User: How does a nanobody grip a surface where exposed hydrophobic side chains lie among charges of both signs? My target is an RNA-binding S4 domain-containing protein from Bacteroidota.

Target: MRADVYLWAVRLFKTRATAAEALRSGQVSIGGTEIKASRDVKPGEVLVLRRTGYHQHFEITGLPRTRVGPSLVPGLLREVTPPEERERRELWEFAQRASAGYGGLGRPTKKDRRDLNDFME

Starting nanobody: EVQLQESGGGLVQAGGSLRLSCAASGSDFSLLEFGWYRQAPGKQREVVAVIFASGRTKYVDSVKGRFTISRDNAKNTVYLQMNSLKPEDTAVYYCNVQDVFNPDENEWGKGTLVTVSS

Predicted complex (target, then binder):
Amino acid sequence: MRADVYLWAVRLFKTRATAAEALRSGQVSIGGTEIKASRDVKPGEVLVLRRTGYHQHFEITGLPRTRVGPSLVPGLLREVTPPEERERRELWEFAQRASAGYGGLGRPTKKDRRDLNDFME
Amino acid sequence: EVQLQESGGGLVQAGGSLRLSCAASGSDFSLLEFGWYRQAPGKQREVVAVIFASGRTKYVDSVKGRFTISRDNAKNTVYLQMNSLKPEDTAVYYCNVQDVFNPDENEWGKGTLVTVSS
């Protein structure tokens, strides 16, 4: 399964286009090597996603046929982020949520944002 | 898709206590991270407390020592225990849920009004 399809199918990205952009910009690696959108991923491989201020680690535990609902993701993907990275993530995430204007009234739902992103692309 | 329902708001005198509840449905609760936010009239929505999937919590300074966020995975419910309430705590309180795997995707509840009278 192509990396861009997998990342979208397990809901790590809202659209396949945003998953492909993350891959093109070098935000995703396996075994310390940045991967391309066309790379086939396999169960047992560990994806490392570069976030702002920390790295998330995900073990692939299954391959879906198509994009799944949120309840099916735990059977396909397991977060294995090291404890130190997890703590850095939590500090950074709280700082972002504490920023003025975060979560303002009328923030779009997942569907609304996906539709807007598709329109603008 | 996760759906959220807040409850427990109401009118309370200063110094009193309230417990807000947020029932979540439609997803694996253990992979979700929750926050309580509030919005007073004429102000921007602000974070109050967050509980991460790890169980760790963080609070804005104005509520530390007075408010406690907790979760009950068996009941798919998140709570905000609010003690020593002040008039400045008056706001609509919103539950927010975020998926650990996609931090840009989240859902909001409809809100529950808390009014603290002097």

Advisor: It has to cover the greasy patches without burying charges unpartnered. Every structure and binding outcome here is computed, and none is measured. Numbering is sequential along each chain, not by an antibody scheme, and residues are the binder's unless marked as the target's. Each round starts from the best design so far, the parent.

User: What happens with p.Phe52Asn, p.Arg56Thr and p.Asn106Ser?

Advisor: They are expected to reduce affinity greatly. In the parent's CDR2, Phe52 rests against target Glu90 and Arg56 forms a salt bridge with it, while Asn106 has no steady partner. The variant cannot be placed reliably, so its contacts are unknown.

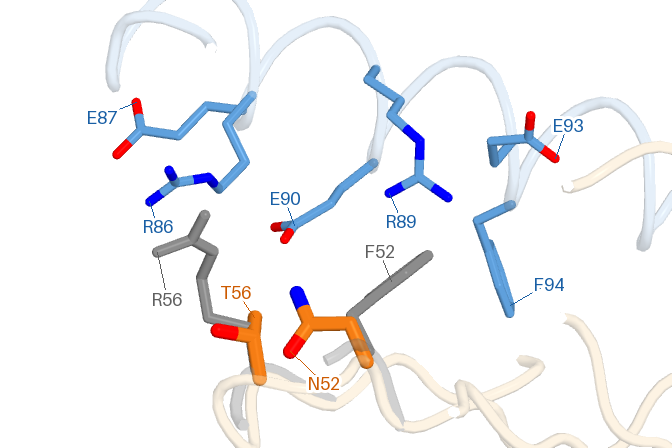
Swaps p.Phe52Asn and p.Arg56Thr on the parent's pose near target Glu90, with old side chains gray, new ones orange and target residues blue. Here and below, any dashes link polar atoms that lie close in one sampled model; the discussion ignores those that don't recur across predictions.

User: And p.Glu33Asp, p.Lys58Arg and p.Phe101Val?

Advisor: This set is expected to enhance affinity and becomes the parent. Asp33 in CDR1 keeps the salt bridge to target Arg89, and Arg58 still lies against target Phe94. In CDR3, Val101 retains the backbone hydrogen bond to target Arg51 but trades target Phe58 and Val73 for Leu12. Framework Tyr37 gains contact with target Arg97. No single swap can take the credit.

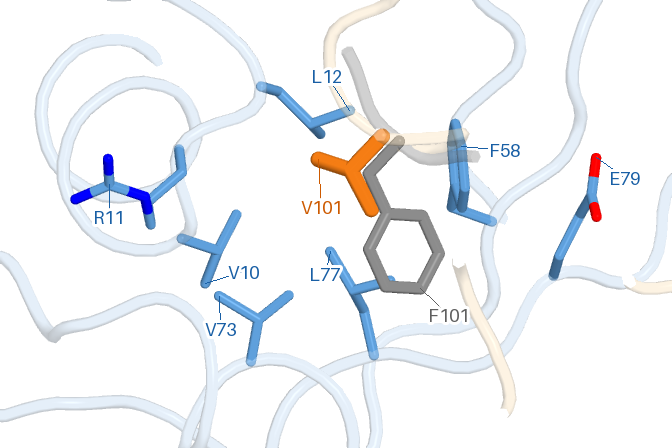
Swap p.Phe101Val among target Leu12, Phe58 and Val73.

User: What about p.Asp33Asn, p.Val50Pro and p.Asn106Thr?

Advisor: A large reduction in affinity is expected, with a different pose. Neutral Asn33 hydrogen-bonds to target Glu90 instead of pairing with target Arg89. Pro50 keeps target Phe94 and adds Phe119, while position 106 moves from target Arg107 to Arg97. The lost charge, or proline straining a strand, may be responsible.

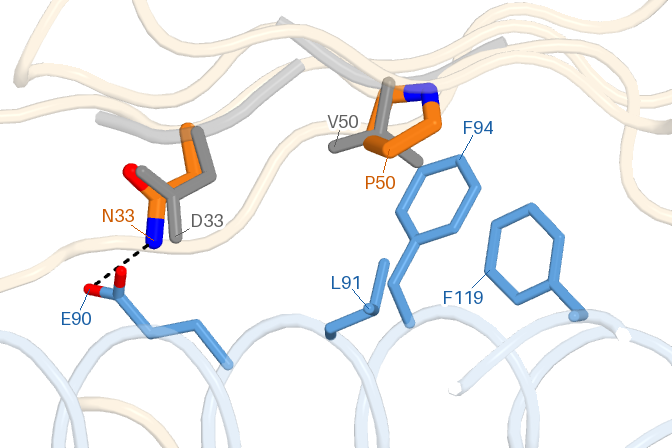
Swaps p.Val50Pro and p.Asp33Asn near target Glu90, Phe94 and Phe119, with the parent laid onto the variant's pose.

User: How do p.Leu31His, p.Asp33Val and p.Arg56Tyr fare?

Advisor: They are expected to reduce affinity sharply, leaving no dependable pose. Leu31 sits against target Pro74 in the parent, and Asp33 and Arg56 pair with target Arg89 and Glu90. Removing both salt bridges at once is a plausible cause.

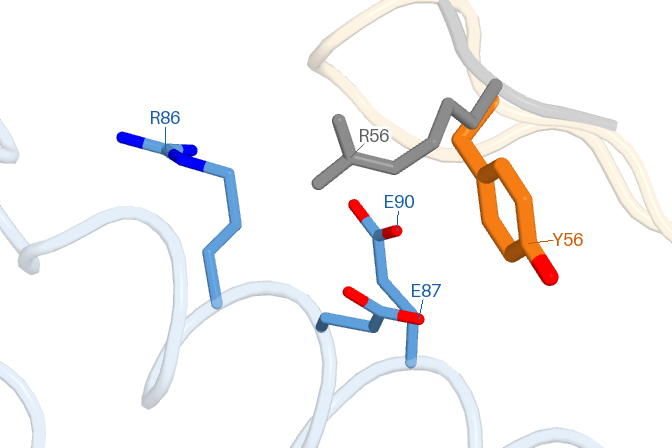
Swap p.Arg56Tyr on the parent's pose, beside target Arg86, Glu87 and Glu90.

User: What comes of p.Ser54Gly, p.Arg56Asn and p.Tyr59Phe?

Advisor: These CDR2 swaps are expected to enhance affinity, and all carry forward. Gly54 gives up a hydrogen bond to target Glu90, and Asn56 replaces the salt bridge to that residue with a hydrogen bond. Arg56 lies close to target Arg86, so a neutral replacement may relieve repulsion. Position 59 only grazes target Phe94 either way, and Pro103 gains contact with target Arg51.

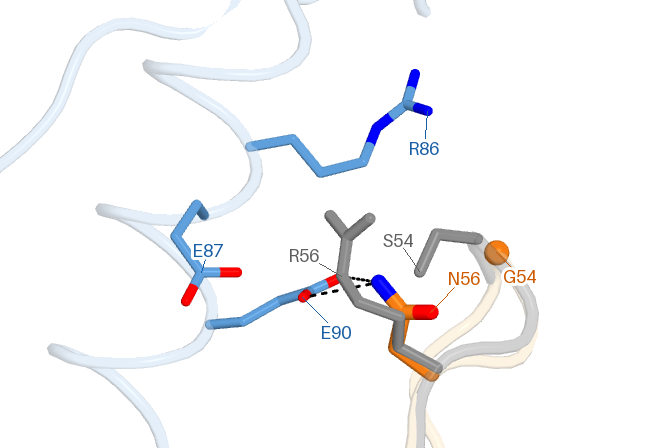
Swaps p.Arg56Asn and p.Ser54Gly beside target Arg86 and Glu90.

User: And p.Phe59Tyr with p.Val100Ala?

Advisor: The pair is expected to reduce affinity greatly. Ala100 loses valine's backbone hydrogen bond to target Gln56. Asp28, Tyr37 and Pro103 also lose interactions with target Pro74, Arg97 and Arg51, respectively. Position 59 stays marginal, so I infer that valine helps seat CDR3.

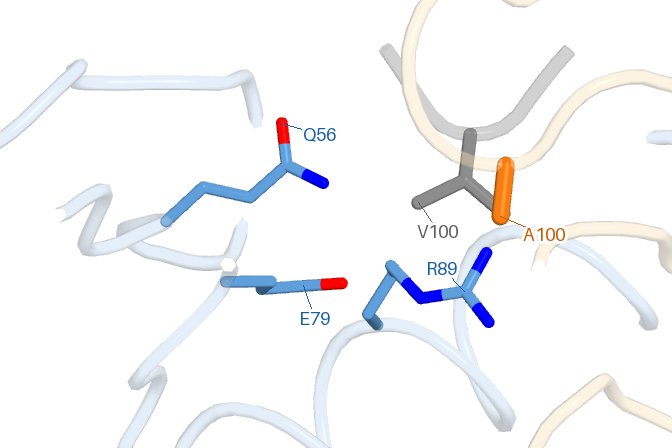
Swap p.Val100Ala near target Gln56, Glu79 and Arg89.

User: What about a round with p.Val50Gln, p.Val101Thr and p.Asn106Ile?

Advisor: Much reduced affinity is expected. Gln50 still meets target Phe94, but Ile106 loses the packing against target Leu105. Thr101 touches target Phe58 while losing target Leu12 and the bond to target Arg51. Threonine is shaped like valine, but its hydroxyl may suit this greasy patch poorly.

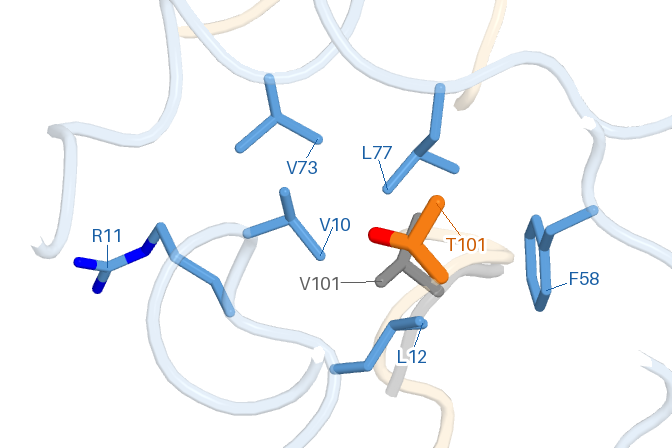
Swap p.Val101Thr among target Leu12, Phe58 and Val73.

User: Suppose the swaps are p.Phe52Tyr, p.Arg58Glu and p.Asn106Glu?

Advisor: They are expected to reduce affinity severely, and no reliable pose emerges. The parent's Arg58 pairs with target Glu87 and lies across target Leu91 and Phe94. A glutamate there would probably be repelled by the acidic neighbours.

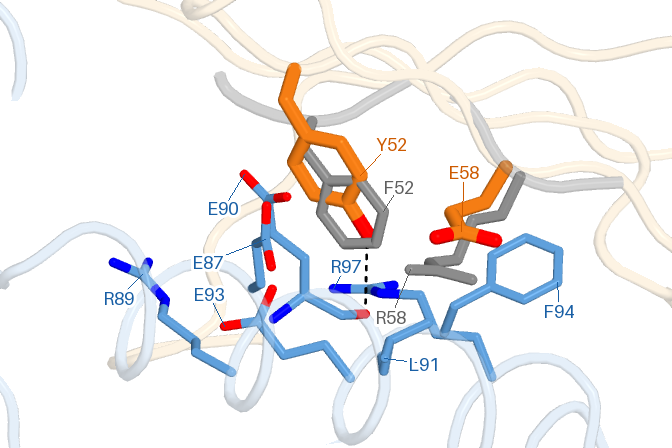
Swaps p.Phe52Tyr and p.Arg58Glu near target Glu87, Glu90 and Phe94.

User: How about p.Arg58Lys, p.Val100Leu and p.Pro103Met?

Advisor: This round is expected to reduce affinity. Lys58 keeps the packing but misses target Glu87, Leu100 retains its backbone bond, and Met103 only brushes target Arg51. The pose shifts, and the hydrogen bonds from Gln98 to target Arg97 and from Val101 to target Arg51 disappear, which may explain the cost.

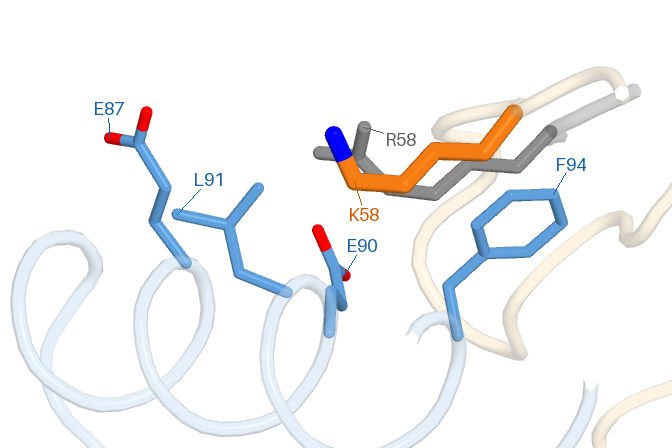
Swap p.Arg58Lys beside target Glu87, Leu91 and Phe94.

User: And p.Val50Thr, p.Arg58Asn and p.Asn96Leu?

Advisor: A steep reduction in affinity is expected, with no trustworthy pose. Val50 and Arg58 both cover target Phe94 in the parent, whereas Asn96 just skims target Leu105. Small polar replacements may cover that aromatic ring less well.

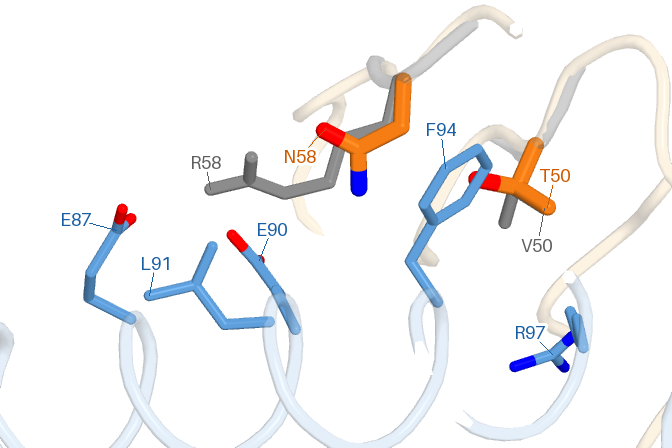
Swaps p.Arg58Asn and p.Val50Thr on the parent's pose, near target Leu91 and Phe94.

User: What do p.Ser30Gly, p.Phe52Leu and p.Val101Pro do?

Advisor: They are expected to reduce affinity greatly, and the binder's placement is uncertain. Proline restricts the backbone and lacks an amide hydrogen, which could disrupt the bond Val101 makes to target Arg51. Removing the Phe52 ring from target Glu90 may also matter.

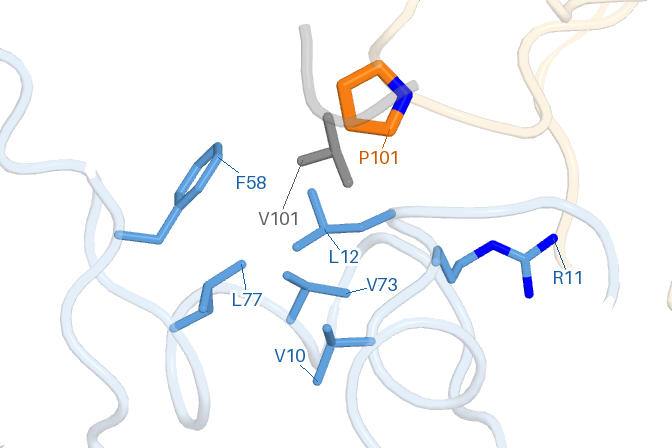
Swap p.Val101Pro near target Leu12, Phe58 and Val73.

User: What about p.Asp28Leu with p.Leu31Tyr?

Advisor: Affinity is expected to stay about level, so the parent stands. Both CDR1 positions keep touching target Pro74. Leu28 adds target Ser71, and Tyr31 hydrogen-bonds to the backbone of target Leu77, yet these extra contacts bring no evident benefit.

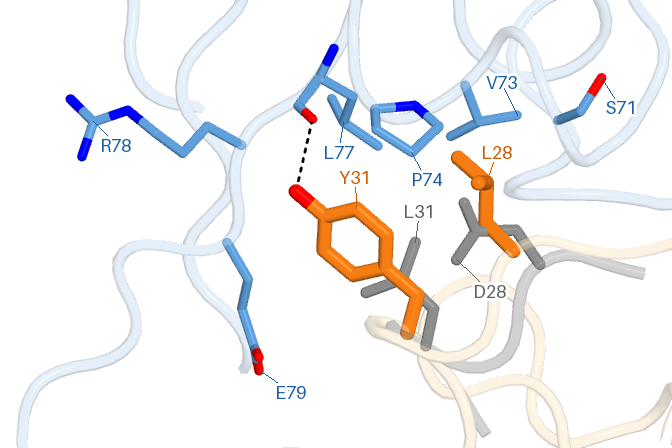
Swaps p.Leu31Tyr and p.Asp28Leu around target Ser71, Pro74 and Leu77.

User: And p.Leu31Ile, p.Arg58Lys and p.Asn96Asp?

Advisor: Together they are expected to reduce affinity. Ile31 lets go of target Pro74, Lys58 again lacks the bridge to target Glu87, and Asp96 stays peripheral. New contacts, including Tyr37 and Trp108 against target Tyr102, apparently fail to compensate.

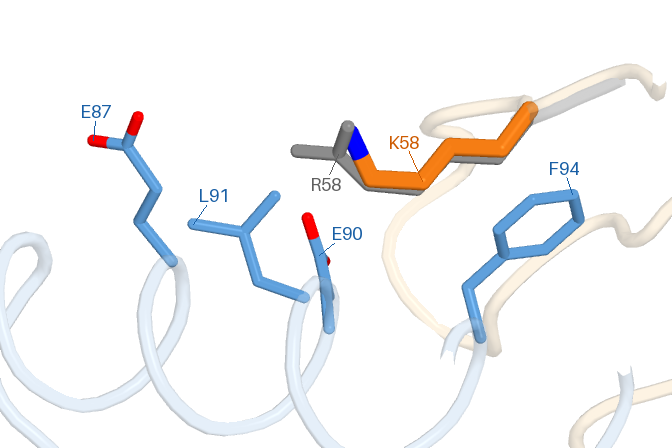
Swap p.Arg58Lys near target Glu87, Glu90 and Phe94.

User: How do p.Asp28Tyr, p.Val50Trp and p.Arg58Val fare?

Advisor: Greatly reduced affinity is expected. The pose shifts, and position 28 moves from target Pro74 to Pro70. Val58 keeps target Phe94 but loses target Glu87 and Leu91. Trp50 reaches target Phe94 and Arg97, though its bulk may displace the binder.

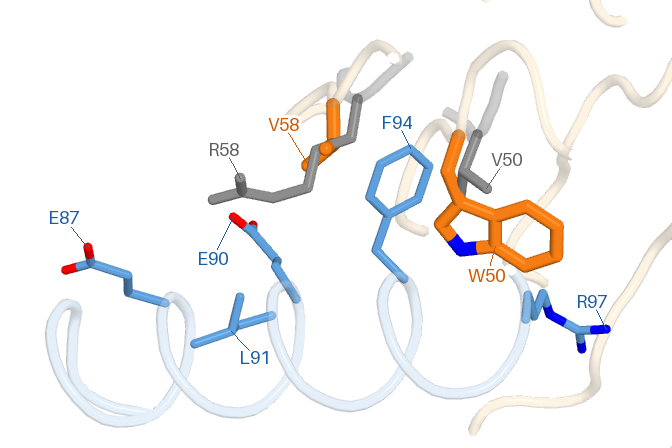
Swaps p.Arg58Val and p.Val50Trp beside target Leu91, Phe94 and Arg97.

User: What follows from p.Asp33Val and p.Phe52Ser?

Advisor: The two are expected to reduce affinity sharply, with no credible pose. They remove the acid that pairs with target Arg89 and the ring that covers target Glu90. These neighbouring contacts may form an anchor, though their effects aren't separated.

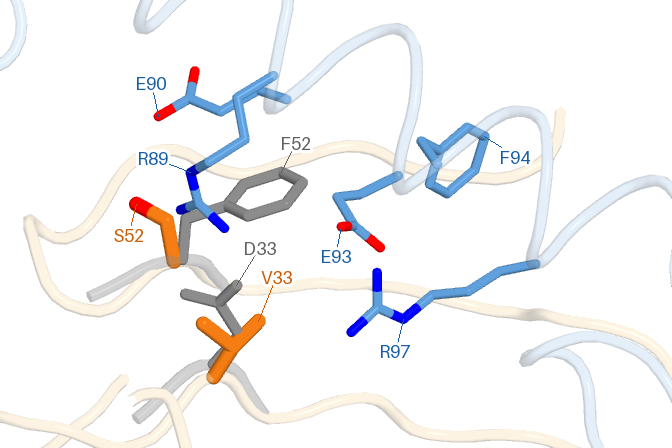
Swaps p.Asp33Val and p.Phe52Ser on the parent's pose, near target Arg89 and Glu90.

User: And p.Ser30Arg with p.Asp99Ser?

Advisor: This pair is expected to enhance affinity greatly and gives the new parent. Arg30 lies against target Pro74, which serine hardly reaches. Position 99 has no steady target contact before or after. Leu31, Val100 and Val101 gain packing against target Val73, Arg89 and Phe58, respectively, while Pro103 leaves target Arg51. Either swap might help the loops settle more snugly.

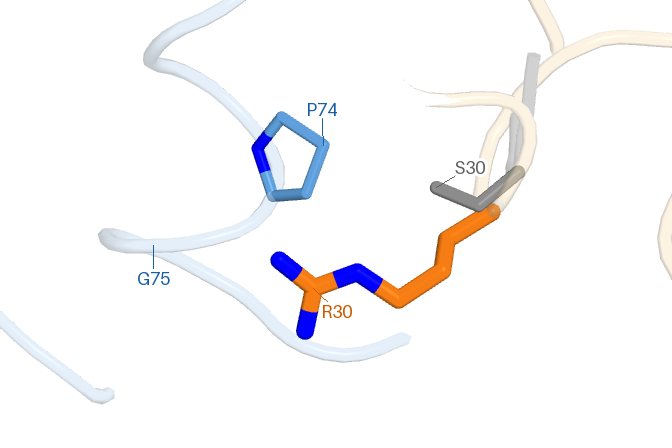
Swap p.Ser30Arg beside target Pro74 and Gly75.

User: What about p.Phe59Lys, p.Val101Asn and p.Glu107His?

Advisor: They are expected to reduce affinity heavily, and the pose is unresolved. The parent's Val101 nestles among target Arg11, Leu12, Phe58 and Val73, while the other two positions scarcely engage. A polar amide in that largely hydrophobic pocket is the likeliest problem.

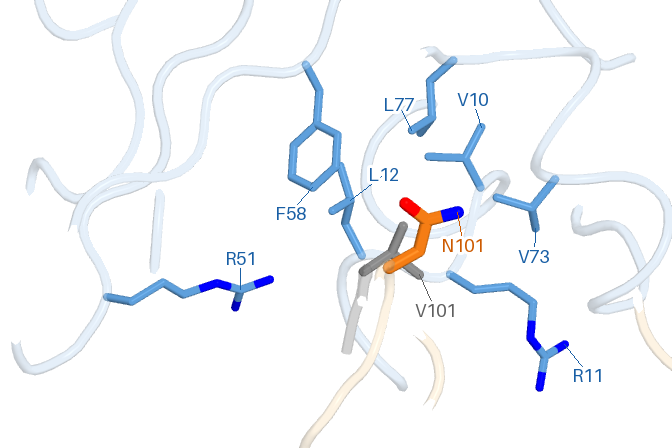
Swap p.Val101Asn on the parent's pose, among target Leu12, Phe58 and Val73.

User: Which design comes out best, and what does this target want?

Advisor: The best combines p.Ser30Arg, p.Glu33Asp, p.Ser54Gly, p.Arg56Asn, p.Lys58Arg, p.Tyr59Phe, p.Asp99Ser and p.Phe101Val. It is expected to bind far more strongly than the start, and its interface is confidently modelled.

Best design: EVQLQESGGGLVQAGGSLRLSCAASGSDFRLLDFGWYRQAPGKQREVVAVIFAGGNTRFVDSVKGRFTISRDNAKNTVYLQMNSLKPEDTAVYYCNVQSVVNPDENEWGKGTLVTVSS

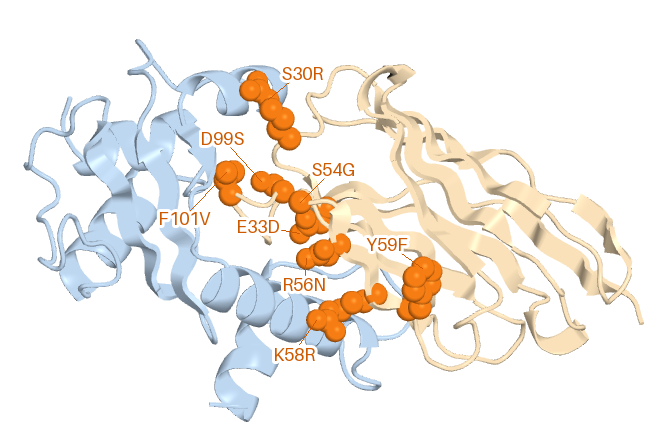
The whole final complex, with the target pale blue, the binder pale orange and side chains that differ from the start as orange spheres.

Since the swaps come in groups, individual preferences are inferences. Along the target's helix, the predictions favor an acid at binder position 33 for target Arg89, and phenylalanine at 52 and a neutral amide at 56 for target Glu90. They favor Val47, Val50 and the long Arg58 over target Phe94, with Tyr37 and Gln98 hydrogen-bonding to target Arg97.

In CDR3, they favor valines at 100 and 101, which supply compact hydrophobic packing and backbone bonds to target Gln56 and Arg51, plus Glu105 pairing with target Arg11 and Arg67. In CDR1, they favor side chains that reach target Pro74, notably Arg30 when accompanied by Ser99 in CDR3.

They disfavor sets that neutralize position 33, replace Phe52, Val50 or Arg58, shrink Val100, or put a polar residue or proline at 101.